Interviewer: An asparagine in a loop near the C terminus marks the site on our target, side tail fibre repeat 2 of Stf from bacteriophage lambda.

The target sequence is: MAALSDYAEKLLLDWAMTTGSATRPTSWHVALYTAAPSDSGGGTEVSTGGYSRQSVTFGAASSPGGTTSNTNAVSFTASGANYGTVTHIGIFDNSTGGNLLWQGALTASKTVNDGDTLEFSIGNIDLTLA

The starting antibody Fv is: VH: EVQLVQSGAEVKKPGESLKISCKGSGYTFTGYLIGWVRQMPGKGLEWMGIIYPRDSIIRYSPSFQGQVTISADKSITTAYLQWSSLKASDTAMYYCARLELGYGAAYGYWGQGTLVTVSS VL: DIVMTQTPLSSPVTLGQPASISCRSSQSLVGFGFSNRLSWLQQRPGQPPRLLIYKGSNRFSGVPDRFSGSGAGTDFTLKISRVEAEDVGVYYCMQNLEPPGTFGGGTKVEIK

This is the structural model for those sequences.
Amino acid sequence: MAALSDYAEKLLLDWAMTTGSATRPTSWHVALYTAAPSDSGGGTEVSTGGYSRQSVTFGAASSPGGTTSNTNAVSFTASGANYGTVTHIGIFDNSTGGNLLWQGALTASKTVNDGDTLEFSIGNIDLTLA
Amino acid sequence: EVQLVQSGAEVKKPGESLKISCKGSGYTFTGYLIGWVRQMPGKGLEWMGIIYPRDSIIRYSPSFQGQVTISADKSITTAYLQWSSLKASDTAMYYCARLELGYGAAYGYWGQGTLVTVSS
Amino acid sequence: DIVMTQTPLSSPVTLGQPASISCRSSQSLVGFGFSNRLSWLQQRPGQPPRLLIYKGSNRFSGVPDRFSGSGAGTDFTLKISRVEAEDVGVYYCMQNLEPPGTFGGGTKVEIK
């Protein structure tokens, strides 16, 4: 199940349906989780194995359909320790901290041990608003 | 309307260089990836590689890595496919196509093709 | 590389009759977003390829409803419910899951 975060939902509704403005994110980063984030954040983000969020960009959304996907391959390689079993990803507007924009479960969990690489090929991270 | 217009047919000799073009119009060029596909005479389709012009992110098929150069000039909404030294085996039709990420990464719009003939 | 196997190689069909083309992949084409990363292309004689079906079963814009796609995972089918003269050409399946993108060998549809 994939969903916009509470932060992103408010941002978009304020922008689209009121006179409110919204600051456009300037960068996007994939975060890996071993326990689900909620729409408000939380969960357990990977913090071992030399982990850092990895940059991602998205292409123009479809119309109709409202779907976009990643324009670059996104790769994570664990080094010096395991990441653990990754169950979810999030999209943030910053490489550290920042705001969760979107989260979703992997099709199947992935155990990432020291030396393993987890890669999301171009077009494999679908974001849909329906 | 979305259009990809490719440069005209080329007749070349082995060893010559060549750069063919694919000009996109009717859409925001920097929002989409452009792929290149080869079709040898009487044969099927072969994926060569892809470029995201906004960030100059390029990925090649292993079969074409080092054999061609893919590039783009976003100021004139054009993608390029380039050889430094053509071989007779490069004789083929070459297509550019726009990747539709919102459509399962299918190629939704295709150029008309550029026929490249390399003969001694 | 993901291998795409297409059958038949040739499909001669009487006008107005159905045609069915099969495509099998060497591994599942379900992407991270739970969609089948399989498309069907039509190449009419002397023309560039044209997208017919994306995500296994969805018709692209402007594609007549006589074209339909079905299947999931590794086995996919393109059907033309009533073949018309303009449907003559070669049909390709393509996997869109991972580089290098790979195509089936093609199926020639022709009027007998």
């Amino acid at each position: 199940m994939a969903a916009l975060s509470d932060y992103a939902e408010k941002l978009l509704l304020d922008w689209a349906m009121t006179t409110g403005s919204a600051t456009r994110p300037t960068s996007w980063h994939v975060a890996l989780y071993t326990a689900a984030p909620s729409d408000s954040g939380g969960g357990t983000e990977v913090s071992t194995g030399g982990y850092s969020r990895q940059s991602v960009t998205f292409g123009a959304a479809s119309s109709p359909g409202g779907t976009t996907s990643n324009t670059n391959a996104v790769s994570f390689t664990a080094s010096g320790a395991n990441y653990g079993t990754v169950t979810h990803i999030g999209i943030f507007d910053n490489s550290t901290g920042g705001n969760l924009l979107w989260q979703g479960a992997l099709t199947a969990s992935k155990t990432v041990n020291d030396g393993d690489t987890l890669e999301f090929s171009i077009g494999n991270i679908d974001l849909t608003l329906a | 309307e979305v259009q990809l217009v490719q440069s005209g047919a080329e007749v070349k000799k082995p060893g010559e260089s060549l750069k063919i073009s694919c000009k996109g119009s009717g859409y925001t060029f920097t929002g989409y990836l452009i792929g290149w596909v080869r079709q040898m005479p009487g044969k099927g389709l072969e994926w060569m590689g892809i470029i995201y012009p906004r960030d100059s992110i390029i990925r090649y098929s292993p079969s074409f890595q080092g054999q061609v150069t893919i590039s783009a000039d976003k100021s004139i909404t054009t993608a390029y496919l380039q050889w430094s030294s053509l071989k007779a085996s490069d004789t083929a039709m070459y297509y550019c196509a726009r990747l539709e990420l919102g459509y399962g990464a299918a190629y939704g719009y295709w150029g008309q093709g550029t026929l490249v003939t390399v003969s001694s | 590389d993901i291998v795409m196997t297409q059958t038949p190689l040739s499909s001669p069909v009487t006008l107005g009759q159905p045609a069915s083309i099969s495509c099998r992949s060497s591994q599942s084409l379900v992407g991270f977003g739970f969609s089948n990363r399989l498309s069907w292309l039509q190449q009419r004689p002397g023309q560039p390829p044209r997208l017919l079906i994306y995500k296994g079963s969805n018709r692209f814009s402007g594609v007549p409803d006589r074209f339909s796609g079905s299947g999931a995972g590794t086995d996919f089918t393109l059907k033309i419910s009533r073949v018309e003269a303009e449907d003559v050409g070669v049909y390709y399946c393509m996997q869109n899951l991972e580089p290098p993108g790979t195509f089936g060998g093609g199926t020639k549809v022709e009027i007998k």

What do we know about this pair?

Designer: The starting design has no reliable predicted pose. All structures and binding effects here are computed, and none is measured. H: and L: mark the antibody's heavy and light chains, and target residues have no prefix. Numbering is sequential along each chain. Each mutant is compared with the parent, the best design so far.

Interviewer: What does H:Leu33 to Asn do in CDR-H1?

Designer: Predicted binding is improved, and this mutant becomes the parent. The antibody now has a defined pose, with H:Asn33 resting against Thr71 and hydrogen bonding to its backbone. Leucine's side chain cannot make that bond, so a short amide probably suits this target loop better.

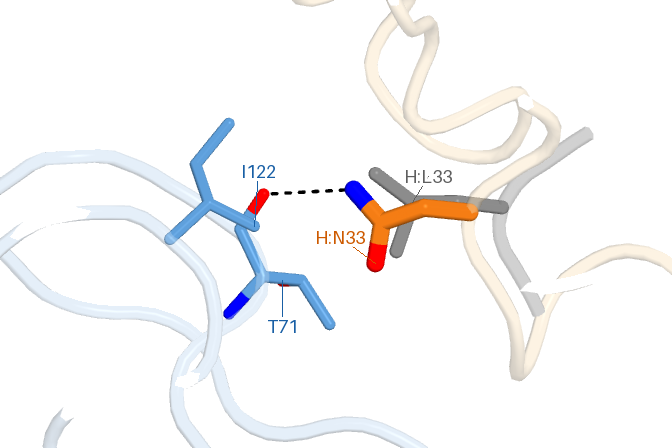
H:Leu33 to Asn, with the old side chain in gray, the new one in orange, and target residues Thr71 and Ile122 in blue. Here and below, any dashes link polar atoms that lie close in one sampled model; only those that persist from model to model count as bonds in the text.

Interviewer: How about H:Tyr52 to Leu together with H:Leu101 to Phe?

Designer: Predicted binding is far weaker. In the parent, H:Tyr52 in CDR-H2 lies against Thr71, while H:Leu101 in CDR-H3 fits against Gly59, Thr68 and Thr71. The mutant has no dependable pose. Removing one ring may leave a gap and adding another may cause crowding, but their effects cannot be separated.

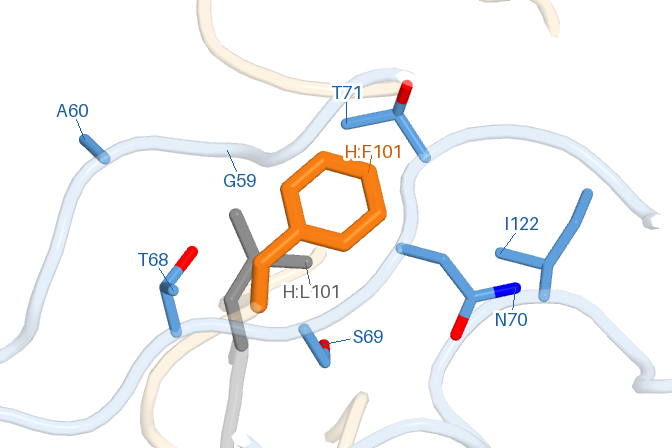
H:Leu101 to Phe, near target residues Gly59, Thr68 and Thr71.

Interviewer: And H:Tyr103 to Leu, in CDR-H3?

Designer: It underperforms the parent in silico. The tyrosine leans on Thr67, in a target strand, whereas leucine finds no lasting contact. H:Leu101 also loses Thr68. The ring's reach may help seat this loop.

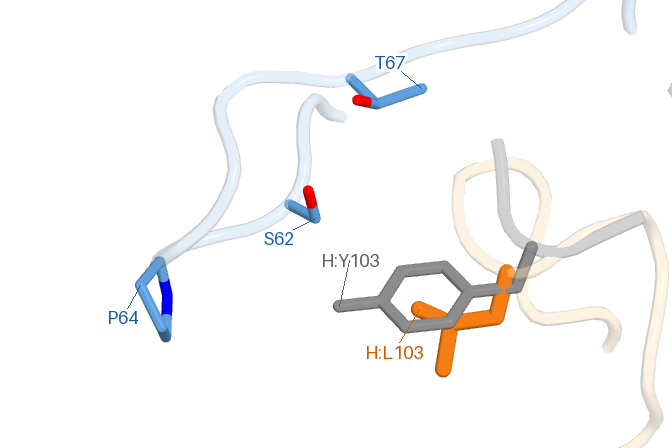
H:Tyr103 to Leu, with target residues Ser62, Pro64 and Thr67.

Interviewer: What happens with H:Tyr103 to Glu?

Designer: Predicted affinity is lower. Glutamate gives up Thr67 and only grazes Ser62. H:Leu101 trades Thr68 for Ser69 and L:Phe32 gains Leu106, but the salt bridge from L:Lys55 to Asp126 disappears. Neither an aliphatic nor an acidic replacement matches tyrosine, which suggests its broad ring is useful.

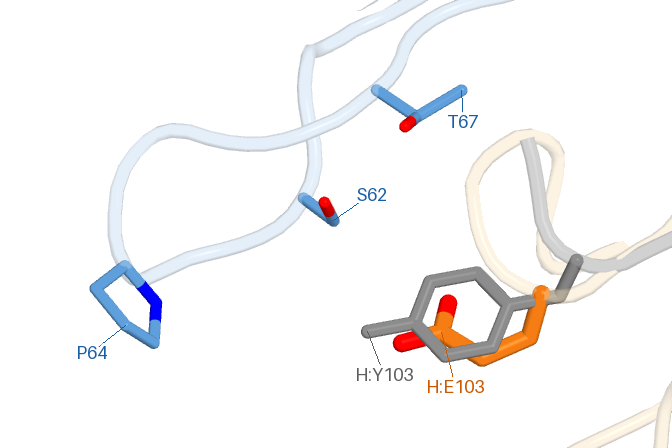
H:Tyr103 to Glu, with target residues Ser62, Pro64 and Thr67.

Interviewer: Suppose H:Tyr32 to Ile is paired with H:Arg54 to Gln?

Designer: The pair is predicted to diminish binding greatly. The parent's H:Tyr32 sits against Ala60, and H:Arg54 just brushes Thr57. With both changed, the antibody cannot be placed with confidence. Losing the ring over Ala60 is a plausible cause, though neither change is seen alone.

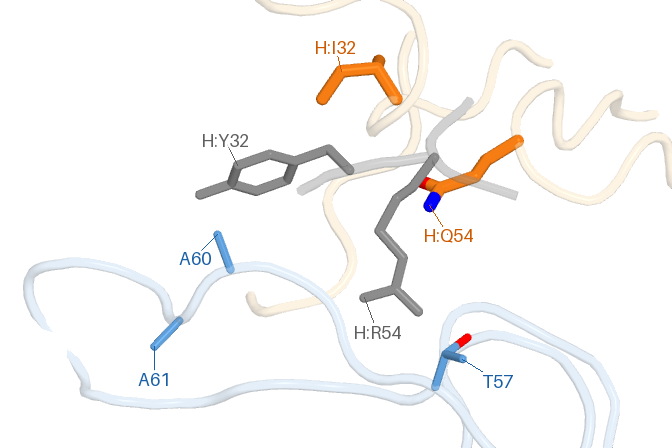
H:Tyr32 to Ile and H:Arg54 to Gln, near target residues Thr57, Ala60 and Ala61.

Interviewer: What about H:Asn33 to Phe?

Designer: Predicted binding is reduced. Phenylalanine contacts Thr71 and Ile122 but cannot keep the hydrogen bond to the Thr71 backbone, and the pose shifts. H:Ile50 leaves Ile122, H:Ile57 leaves Asn72, and H:Arg59 loses its salt bridge to Glu119. New contacts, from H:Leu101 to Ser69 and from L:Phe32 to Lys110 and Leu118, apparently do not compensate. As with leucine, hydrophobic bulk seems a poor substitute for the small amide.

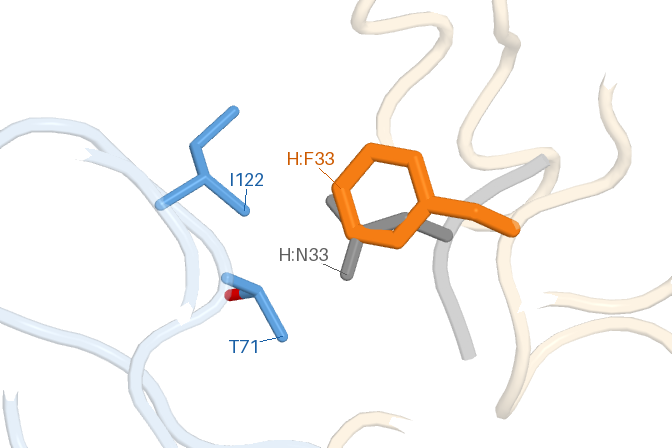
H:Asn33 to Phe, beside target residues Thr71 and Ile122.

Interviewer: How does H:Leu101 to His fare?

Designer: Its predicted affinity is lower than the parent's. Histidine keeps Gly59 and adds a hydrogen bond to the Ala60 backbone, but lets go of Thr68 and Thr71. H:Gly31 and H:Tyr32 lose their hold on Ala60, and H:Asn33 its packing against Thr71, although H:Arg54 gains packing with Thr57 and L:Phe32 with Leu106. The new bond seems not to repay the disturbed fit around it.

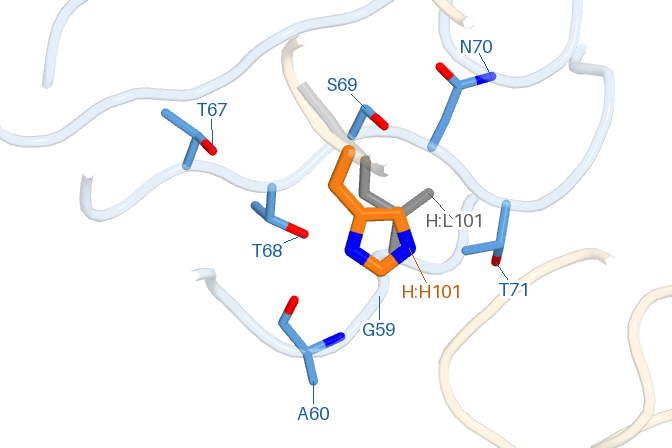
H:Leu101 to His, among target residues Gly59, Ala60, Thr68 and Thr71.

Interviewer: What comes of H:Asn33 to Gln with H:Ile50 to Met?

Designer: Predicted binding is sharply reduced. The parent has H:Asn33 bonded to Thr71 and H:Ile50 against Ile122, while the mutant has no trustworthy pose. Both changes keep the general chemistry but lengthen the side chain, so shape may matter at either position or both.

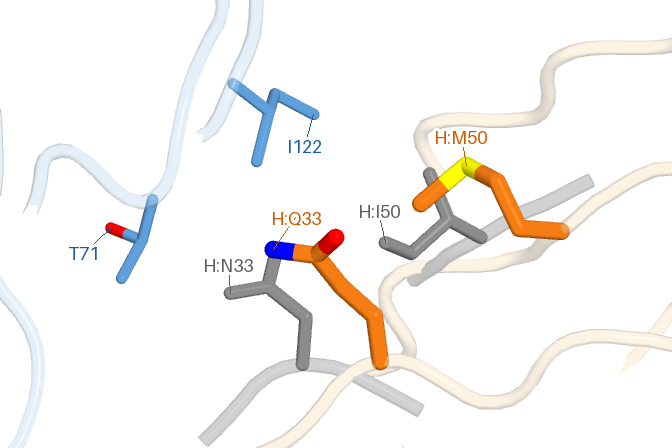
H:Asn33 to Gln and H:Ile50 to Met, with target residues Thr71 and Ile122.

Interviewer: And H:Tyr52 to Ser on its own?

Designer: Predicted affinity is much lower. The ring that meets Thr71 is gone, and no reliable pose remains. This change isolates the position, and suggests that a hydroxyl on a short side chain cannot replace tyrosine's packing surface.

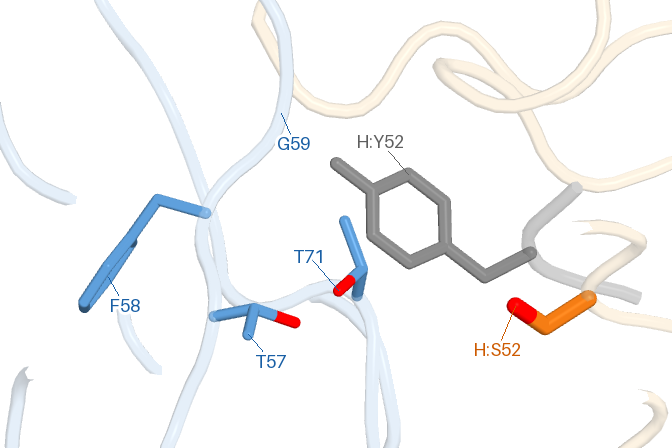
H:Tyr52 to Ser, near target residues Thr57, Phe58, Gly59 and Thr71.

Interviewer: What about H:Ile57 to Asn together with L:Gly33 to Gln?

Designer: Predicted binding is far stronger, and both changes carry forward into the new parent. In CDR-H2, H:Ile57 rests on Asn72, whereas asparagine only skims Thr71 and Asn72. In CDR-L1, L:Gln33 keeps glycine's main-chain hydrogen bond to Thr107, and also reaches Asp126, lying against it and bonding to its backbone.

Next door, L:Phe32 exchanges Ile89 and Ile125 for Phe120, and its backbone now bonds to Thr107. L:Arg37 loses a bond to the Asn124 backbone. The gains cluster in CDR-L1, but this mutant cannot divide the credit between the changes.

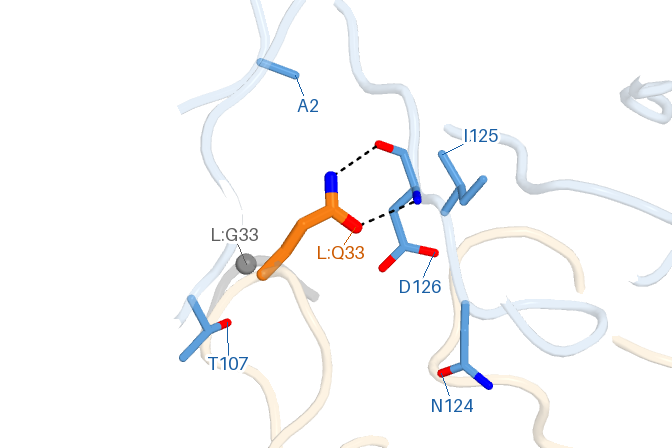
L:Gly33 to Gln, with target residues Thr107, Asn124, Ile125 and Asp126.

Interviewer: What does L:Gln33 to Asn do?

Designer: It is predicted to diminish binding. The main-chain bond to Thr107 survives, but the hydrogen bond and packing with Asp126 are lost. Asparagine has the same amide on a chain one carbon shorter, so reach is the likely issue.

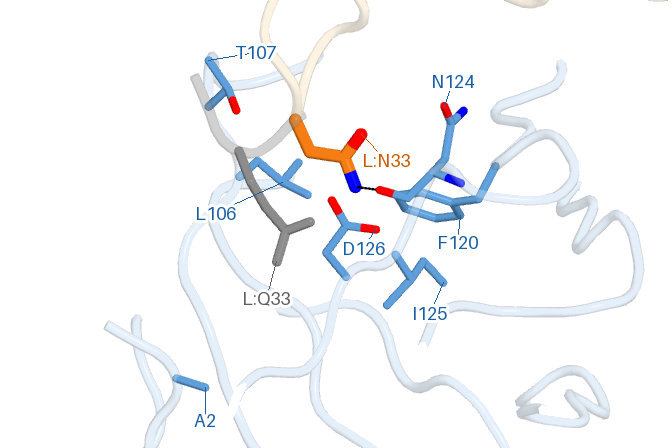
L:Gln33 to Asn, near target residues Thr107 and Asp126.

Interviewer: And L:Gly31 to Gln, in the same loop?

Designer: This mutant underperforms by a wide margin in silico. Glycine's backbone hydrogen bonds to Thr107, while glutamine makes only glancing contact with Thr107 and Asn124. H:Tyr103 also loses Thr67, though H:Leu101 gains Ser69. Glycine may allow a backbone shape or close approach that glutamine prevents.

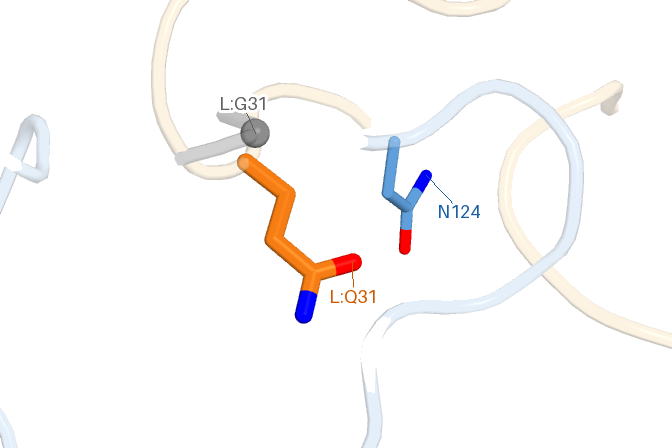
L:Gly31 to Gln, beside target residue Asn124.

Interviewer: How about L:Asn96 to Asp, in CDR-L3?

Designer: Predicted binding is weaker. The bond from this residue's backbone to Asn124 gives way to a marginal contact. H:Leu101 moves from Thr68 to Ser69, and H:Tyr103 comes off Thr67. Since the lost bond belongs to the main chain, the contacts do not directly explain the side chain's effect. The added charge might unsettle the loop.

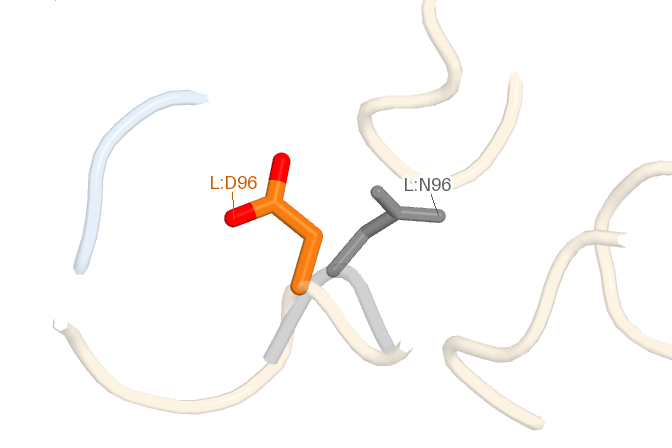
L:Asn96 to Asp, with no target residue close enough to be drawn.

Interviewer: What happens when H:Tyr32 to Leu accompanies H:Tyr52 to Ala?

Designer: Predicted affinity is far lower. The rings that meet Ala60 and Thr71 are both removed, and the pose becomes uncertain. Given the serine result, losing H:Tyr52 could be enough, so the separate importance of H:Tyr32 stays unresolved.

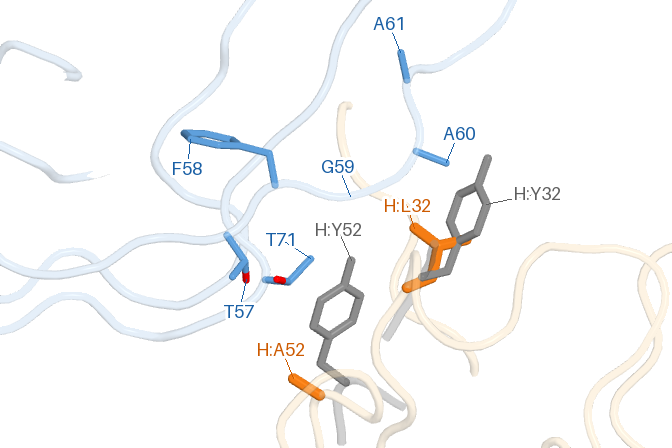
H:Tyr32 to Leu and H:Tyr52 to Ala, near target residues Gly59, Ala60 and Thr71.

Interviewer: And L:Pro99 to Ser, in CDR-L3?

Designer: That change is predicted to boost binding, and it is kept. Proline hardly meets Ser121, whereas serine's backbone forms a hydrogen bond to it. Proline lacks a backbone NH and restricts the chain, so replacing it may supply a donor or let the loop adjust. Elsewhere, H:Tyr103 loses a contact with Ser62.

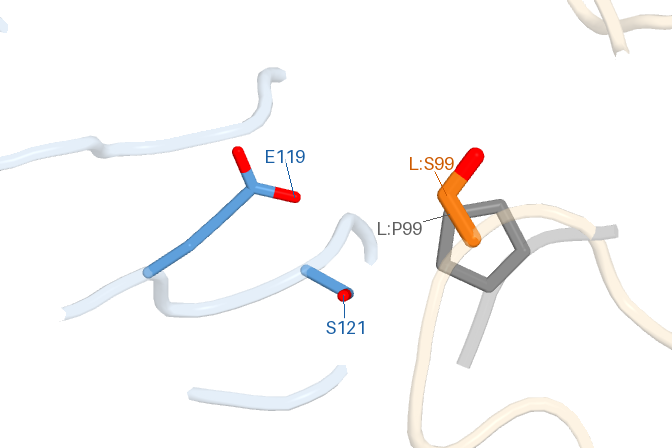
L:Pro99 to Ser, with target residues Glu119 and Ser121.

Interviewer: Which design ranks highest overall?

Designer: The one combining H:Leu33 to Asn, H:Ile57 to Asn, L:Gly33 to Gln and L:Pro99 to Ser. It far outperforms the start in silico, and its interface is modelled with confidence.

Its sequence is: VH: EVQLVQSGAEVKKPGESLKISCKGSGYTFTGYNIGWVRQMPGKGLEWMGIIYPRDSNIRYSPSFQGQVTISADKSITTAYLQWSSLKASDTAMYYCARLELGYGAAYGYWGQGTLVTVSS VL: DIVMTQTPLSSPVTLGQPASISCRSSQSLVGFQFSNRLSWLQQRPGQPPRLLIYKGSNRFSGVPDRFSGSGAGTDFTLKISRVEAEDVGVYYCMQNLESPGTFGGGTKVEIK

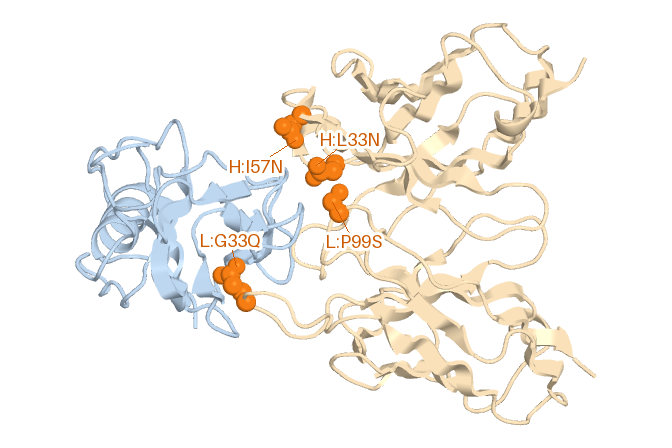
The whole final complex, with the target in pale blue, the binder in pale orange, and side chains that differ from the start as orange spheres.

Interviewer: So what does this target want from a binder?

Designer: The predictions favor close packing around Thr71, with a short amide at H:33 to bond to the target backbone, tyrosine at H:52 and leucine at H:101. Nearby, H:Gly31 and H:Tyr32 hold Ala60, and H:Ile50 covers Ile122. Tyrosine is also preferred at H:103, although it has no steady contact in the final model.

On the light chain, they favor hydrogen bonds to Thr107, Ser121 and Asn124, many from the antibody's backbone. That goes with glycine at L:31, neutral asparagine at L:96 and serine over proline at L:99, plus a glutamine at L:33 long enough to reach Asp126. L:Phe32 supplies hydrophobic contact with Leu106 and Phe120. Basic residues meet the target's acids, H:Arg59 at Glu119, and L:Arg37 and L:Lys55 at Asp126, though no mutant varies them.

The predictions disfavor hydrophobic bulk at H:33, histidine at H:101, loss of the ring at H:52, acids at H:103 or L:96, glutamine at L:31 and a shorter amide at L:33.